The surface covered by this nanobody lies on fibroblast growth factor 2, where several beta strands meet their connecting loops and the stretch near the amino terminus. It mixes hydrophobic side chains with charged and polar ones.

Target sequence: MAAGSITTLPALPEDGGSGAFPPGHFKDPKRLYCKNGGFFLRIHPDGRVDGVREKSDPHIKLQLQAEERGVVSIKGVCANRYLAMKEDGRLLASKCVTDECFFFERLESNNYNTYRSRKYSSWYVALKRTGQYKLGPKTGPGQKAILFLPMSAKS

Starting nanobody: EVQLVESGGGLVQPGGSLRLSCAASGYTIEYHSQSWVRQAPGKGLEWIGHILDQGSVGYNPSLKSLVTISRDNSKNTLYLQMNSLRAEDTATYYCATSHVTHPIAGYTKWGQGTTVTVSS

A model of the two together, with the target as the first chain:
Amino acid sequence: MAAGSITTLPALPEDGGSGAFPPGHFKDPKRLYCKNGGFFLRIHPDGRVDGVREKSDPHIKLQLQAEERGVVSIKGVCANRYLAMKEDGRLLASKCVTDECFFFERLESNNYNTYRSRKYSSWYVALKRTGQYKLGPKTGPGQKAILFLPMSAKS
Amino acid sequence: EVQLVESGGGLVQPGGSLRLSCAASGYTIEYHSQSWVRQAPGKGLEWIGHILDQGSVGYNPSLKSLVTISRDNSKNTLYLQMNSLRAEDTATYYCATSHVTHPIAGYTKWGQGTTVTVSS
């Protein structure tokens, strides 16, 4: 009876089931479009994080990589840095993957995802209407600022 | 609430064809990537293929000649066409949505599955 429930999934093979997912299908870089103000999330080469409306900006190309079910890292492809939420609620991008670089990804109704810090689990990745990021402690459910639409970055 | 509901499974004779549907609600499939995955009784999960948010379709090389994935954005529905079915294609077939580059762990929503039995 548990099989087939929308809340129940088959167990994942522990060894990764090497034949289940051919490697070439997982390279799909994204742009994260924020509903609040229409900014794309941007990771600068120096690690600063903000938003920009310009679709051709090279620093809005992001690689989302699942760490485990429902948990992702977000890497700036050009900057080669991972988005991190710091203990004081700052967003910055780190050269090294740390436990601050992981986010719960949730598909909300109406097509947008949220990205909630795994380490600081009350806080979300967010952009203000100015294009600046919003400090983690100021973020919460129901805000437009935390809503991102992942869009293919392949021109 | 985001939901995915598979349908169209059932009993089919070897060599037959079947089209499975996955009706999505609570989001628009055009803006997201979706995959078909199956699990034969007592076996692990096997990825069949996907359709990406920009429309590109990719298949498991071992199944490529047997399957076609499509979607109808106006009906918010994903399809899996299967041809030349064999007993080893007996499985529960699931649809799932994700935007991440990972095996199954990257899929955030799954349907309940629809069962296909290929019986001689």
């Amino acid at each position: 009876m548990a099989a087939g429930s929308i809340t129940t999934l088959p167990a994942l093979p522990e060894d990764g089931g090497s034949g289940a997912f051919p490697p070439g299908h997982f390279k799909d870089p994204k742009r994260l479009y924020c509903k609040n103000g229409g900014f794309f999330l941007r990771i600068h080469p120096d690690g600063r994080v903000d938003g920009v409306r310009e679709k051709s900006d090279p620093h809005i190309k992001l690689q989302l990589q699942a760490e485990e079910r429902g948990v992702v890292s977000i890497k700036g492809v050009c900057a080669n840095r991972y988005l991190a939420m710091k203990e004081d609620g700052r967003l910055l991008a780190s050269k090294c993957v740390t436990d601050e670089c992981f986010f719960f990804e949730r598909l909300e109704s109406n097509n947008y995802n949220t990205y909630r810090s795994r380490k600081y689990s009350s806080w979300y990745v967010a952009l203000k209407r100015t294009g600046q990021y919003k400090l983690g402690p100021k973020t919460g459910p129901g805000q437009k600022a935390i809503l991102f639409l992942p869009m293919s970055a392949k021109s | 609430e985001v939901q995915l509901v598979e349908s169209g499974g059932g009993l089919v004779q070897p060599g037959g064809s079947l089209r499975l549907s996955c009706a999505a609600s609570g989001y628009t499939i055009e803006y997201h990537s979706q995959s078909w995955v199956r699990q034969a009784p007592g076996k692990g999960l096997e990825w069949i293929g996907h359709i990406l948010d920009q429309g590109s379709v990719g298949y498991n090389p071992s199944l490529k000649s047997l399957v076609t994935i499509s979607r109808d954005n106006s009906k918010n529905t994903l399809y899996l066409q299967m041809n030349s079915l064999r007993a080893e294609d007996t499985a529960t077939y699931y649809c799932a949505t994700s935007h991440v580059t990972h095996p199954i762990a990257g899929y955030t929503k799954w349907g309940q599955g629809t069962t296909v039995t290929v019986s001689s």

All structures and binding outcomes here come from computed models of the complex, not from measurements. Residues are numbered sequentially along each chain, without an antibody numbering scheme. Each design is compared with the baseline, the best sequence so far. The first baseline is the starting nanobody, which cannot be placed reliably on the target.

If Y107F is introduced in CDR3, the predicted verdict for binding is improvement. The complex now takes a definite shape, although the phenylalanine only grazes target R69. Losing the hydroxyl may make the ring easier to accommodate, but so light a contact explains little. Y107F joins the baseline.

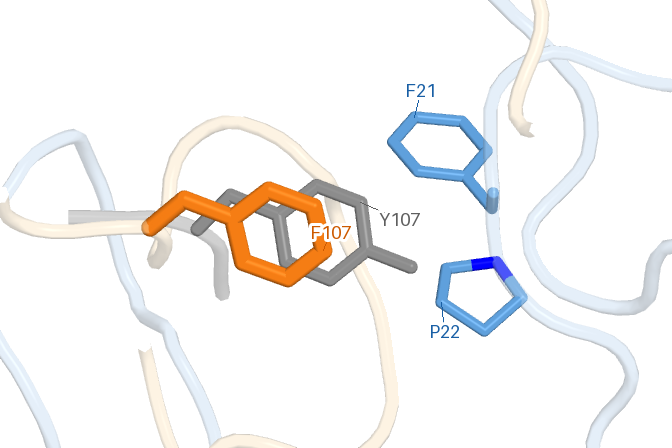
Y107F with target F21 and P22, showing the old side chain in gray, the new one in orange and target residues in blue. Dashes in these pictures mark polar contacts in a single prediction; the discussion ignores those that don't recur across predictions.

T108L, next along CDR3, seems to hurt predicted binding severely. The threonine sits lightly against target G70 and E105; with the larger, nonpolar leucine, no reliable complex forms in the model. Those faint contacts do not account for such a loss, and the baseline stands.

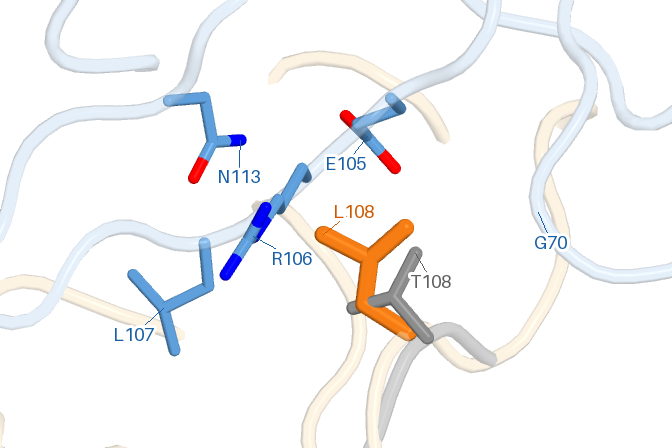
T108L overlaid on the baseline complex, with target G70, E105, R106 and L107.

P103S in CDR3 is flagged as a possible gain in computed affinity. Proline rests against target A66, whereas serine only brushes A66 and F21, and the neighboring binder residue I104 now settles onto target F21. Releasing proline's backbone constraint plausibly lets the loop fit better. P103S is carried forward.

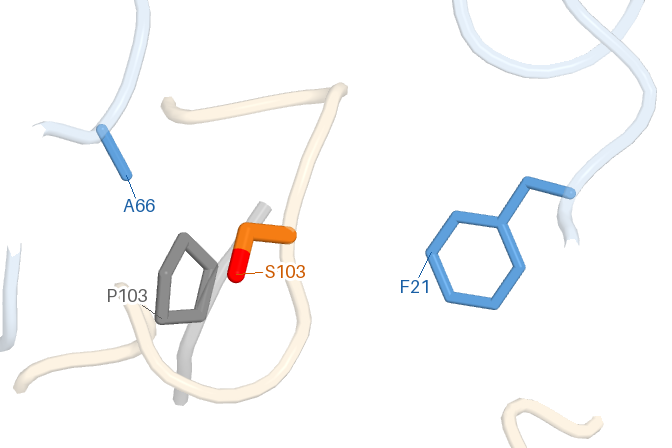
P103S with target F21 and A66.

For L52R with D53L in CDR2, the predicted call is far worse. In the baseline, binder L52 lies against target D28. Binder D53, though close to that like charge, forms a salt bridge with target K30 and a hydrogen bond to the backbone of target S152. Leucine can supply neither, which may be why this design has no dependable placement, but the arginine could also contribute. Both are dropped.

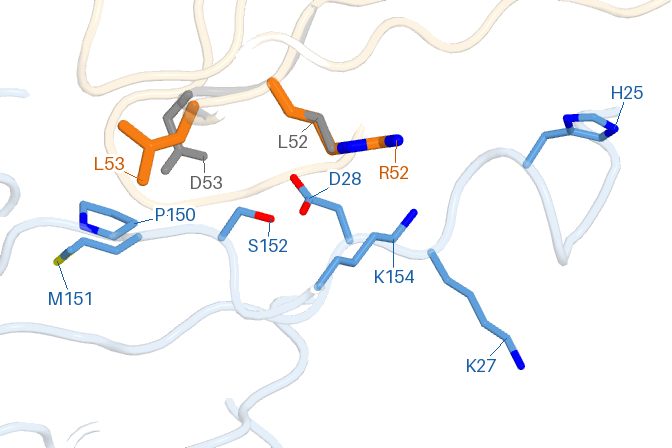
L52R and D53L overlaid on the baseline complex, with target D28, M151 and S152.

If Y59S in CDR2 and T101I in CDR3 are introduced, the expected verdict is impairment. Serine gives up a faint contact with target H25. Isoleucine still lies against target F26 and D28 but loses threonine's hydrogen bonds to the F26 backbone and target Q63. Hydrogen bonds from binder S33 and Q54 also disappear. The missing threonine hydroxyl is a likely cause, though not an isolated one, and neither mutation is kept.

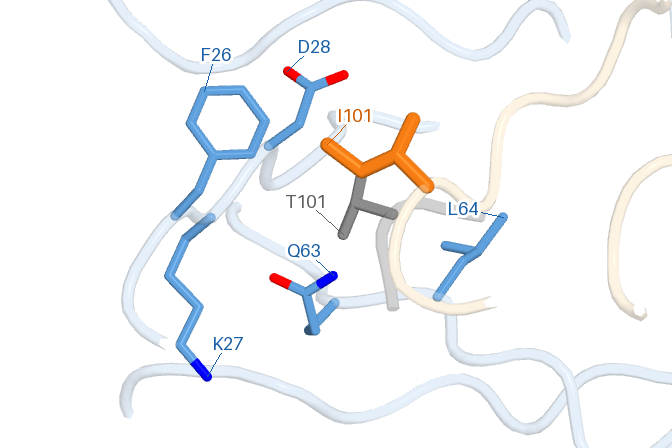
T101I with target F26, D28, Q63 and L64.

H32D in CDR1, paired with the reversion F107Y, seems to do great harm to modelled binding. The nanobody no longer finds a settled position. Binder H32 had hydrogen-bonded to the backbone of target N111, which the shorter, negative aspartate may be unable to do, and tyrosine has already fared worse than phenylalanine at 107. Either could matter, and the baseline is unchanged.

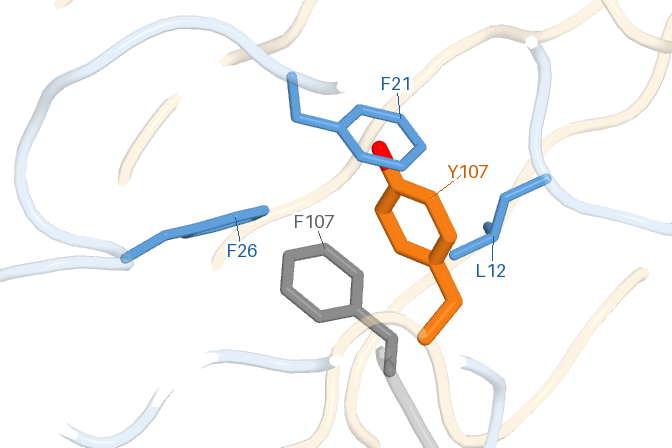
F107Y with target L12, F21 and F26.

T28R with Y31G in CDR1 is flagged for a large predicted affinity loss. Both original residues hold target N111, T28 through backbone and side-chain hydrogen bonds and Y31 through packing. Arginine changes the reach of the polar group while glycine removes the ring, so the uncertain complex that results may reflect a lost grip on N111. The pair is set aside.

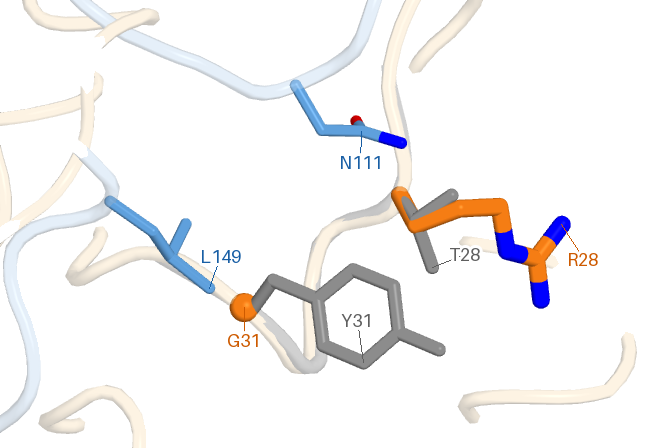
T28R and Y31G overlaid on the baseline complex, with target N111 and L149.

For Y27P, also in CDR1, the computed call is much worse. Tyrosine leans on target L107, and with proline the model gives no trustworthy arrangement. Proline both removes the aromatic surface and restricts the backbone beside binder T28, and either effect could be responsible. Y27 stays.

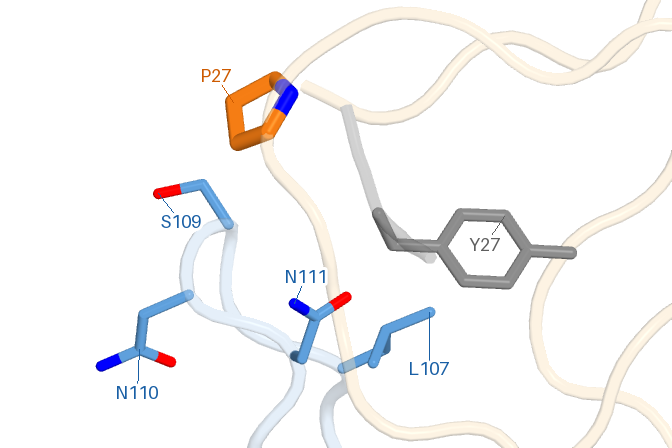
Y27P overlaid on the baseline complex, with target L107, S109 and N111.

If V100I is made in CDR3, binding is predicted to weaken. Valine fits against target Q65 and A66, and isoleucine additionally reaches L64 and V72. However, the nanobody shifts: its A105 meets target E68, while its S33, W47 and Y94 lose interactions with target K30, F26 and P10, respectively. One extra carbon appears to buy local packing at the expense of the wider fit, so valine remains.

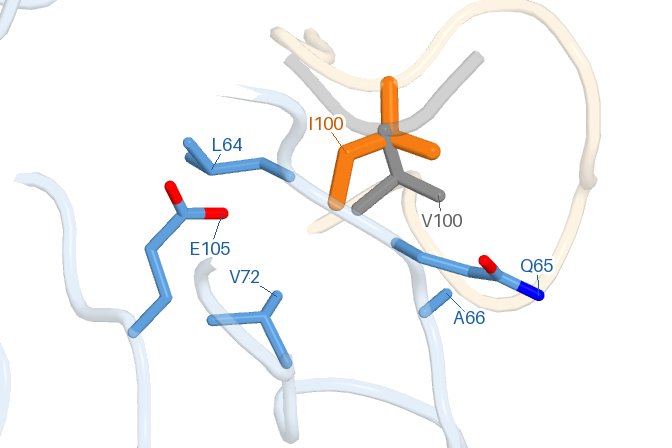
V100I with target L64, Q65, A66 and V72.

T108L together with K109Q in CDR3 seems to help predicted binding greatly. Where threonine only skimmed the surface, leucine lies across target E105, R106 and L107, and its backbone hydrogen-bonds to target R69. Glutamine brushes target R69 and L107, whereas lysine had no lasting partner. Elsewhere, binder T101 gains a backbone hydrogen bond with target A66, binder H102 bonds to target Q65, and binder I104 meets target G19. Binder D53 also escapes the like charge of target D28, although binder W110 leaves target L9.

Recall that T108L alone fared very poorly. Removing a positive charge near target R69 may let leucine settle, but the baseline has also acquired P103S since then, so K109Q cannot take sole credit. Both mutations enter the baseline.

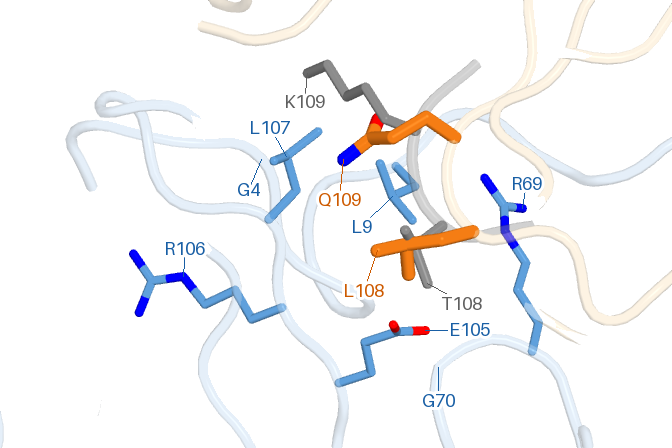
T108L and K109Q with target R69, E105, R106 and L107.

S103I in CDR3 draws a flag for a steep loss of expected affinity. Serine makes only glancing contact with target G19, F21 and A66, yet the isoleucine design cannot be positioned with confidence. A bulky, branched side chain probably crowds this spot or distorts the loop, so light contact need not mean spare room. Serine is retained.

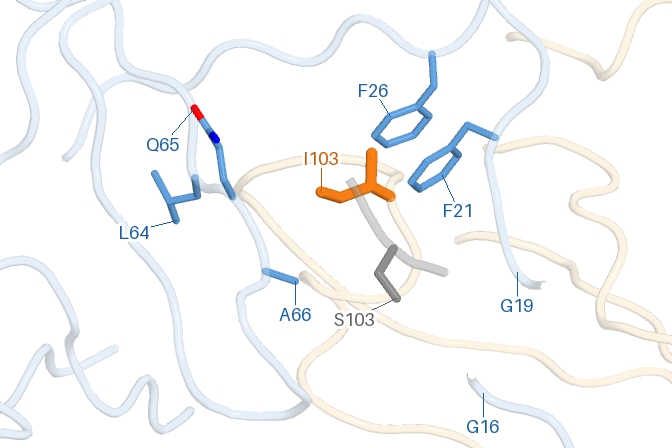
S103I overlaid on the baseline complex, with target G19, F21 and A66.

For H99I in CDR3, the modelled call is far worse. Isoleucine keeps histidine's contacts with target K30 and P150 and adds target E105. The cost appears elsewhere: binder T101 loses hydrogen bonds to target Q63 and L64, binder W47 leaves target F26, and binder D53 again approaches target D28. Histidine may therefore help keep the loop aligned, and it stays.

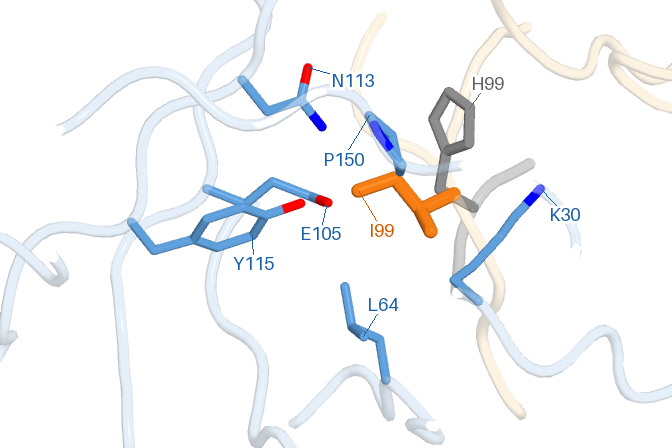
H99I with target K30, E105 and P150.

If D53F is introduced in CDR2, the predicted verdict is severe impairment. Phenylalanine cannot reproduce the salt bridge to target K30 or the hydrogen bond to the backbone of target S152, and no convincing complex emerges. Because this mutation comes alone, it points more directly to a need for the aspartate than the earlier CDR2 pair does. D53 is kept.

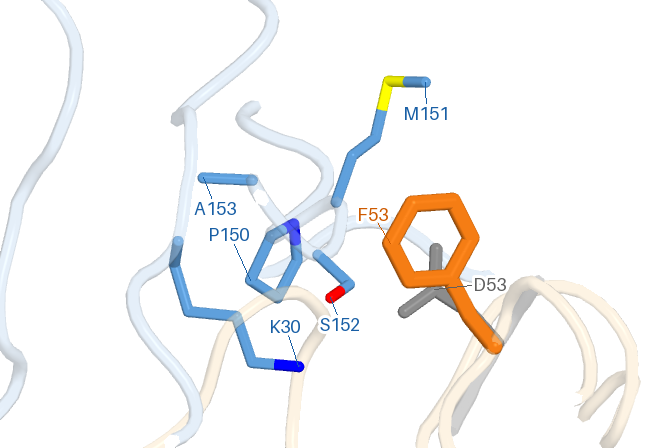
D53F overlaid on the baseline complex, with target K30, M151 and S152.

T28I in CDR1 with S103G in CDR3 seems to hurt computed binding badly. The nanobody's placement becomes uncertain. Isoleucine lacks the hydroxyl that threonine offers target N111, while glycine may loosen the loop where serine grazes target G19, F21 and A66. The two effects cannot be separated, and neither mutation is adopted.

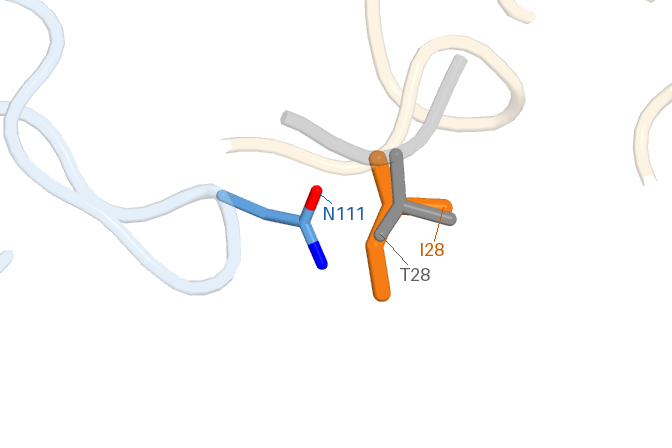
T28I with target N111.

L108R in CDR3 is flagged for a large drop in predicted affinity. Arginine contacts target G70 and hydrogen-bonds to the backbone of target E105, but gives up leucine's packing across target E105 to L107 and its backbone bond to target R69. Binder W47 also loses target P22, and binder T101 its backbone bond with target A66. A positive charge may be unwelcome so near the target's arginines. Leucine remains.

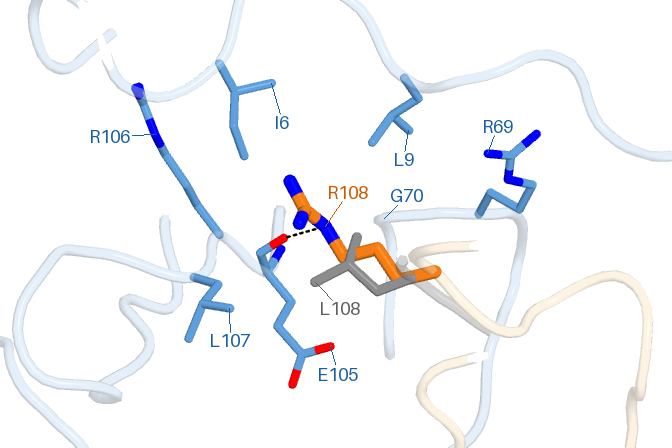
L108R with target R69, G70, E105, R106 and L107.

The best design overall carries P103S, Y107F, T108L and K109Q. Its interface is modelled with confidence, and its predicted binding is far better than that of the starting nanobody.

Final sequence: EVQLVESGGGLVQPGGSLRLSCAASGYTIEYHSQSWVRQAPGKGLEWIGHILDQGSVGYNPSLKSLVTISRDNSKNTLYLQMNSLRAEDTATYYCATSHVTHSIAGFLQWGQGTTVTVSS

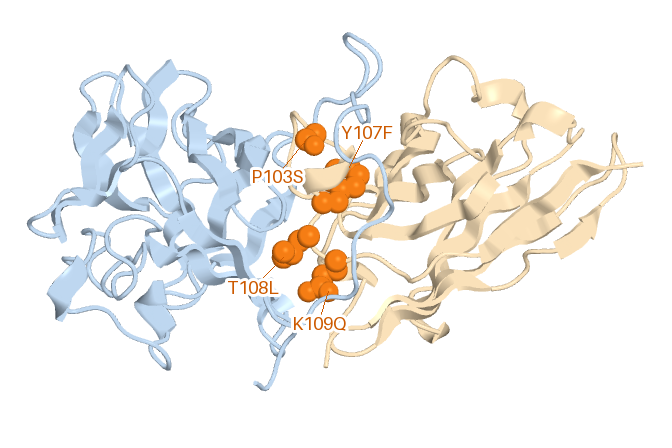
The whole final complex, with the target in pale blue, the binder in pale orange and the side chains of P103S, Y107F, T108L and K109Q as orange spheres.

Against this target, the predictions favor a CDR3 that follows the strand from target Q63 to A66, with a compact valine at binder position 100 and hydrogen bonds from T101 and H102. They also favor histidine at 99, a small serine at 103, I104 and F107 against target F21, and a nonpolar leucine at 108 in the company of S103 and a neutral Q109.

On the other loops, the favored binder places aromatic Y27 on target L107, surrounds target N111 with T28, Y31 and H32, and offers the negative charge of D53 to target K30. Its framework residues L45, W47, Y94 and W110 add packing against the target's amino-terminal stretch. The predictions argue against hydrophobic replacements at binder positions 53, 99 and probably 101, extra bulk at 100 or 103, proline at 27 and arginine at 108. They favor added packing chiefly where the surrounding hydrogen bonds survive it.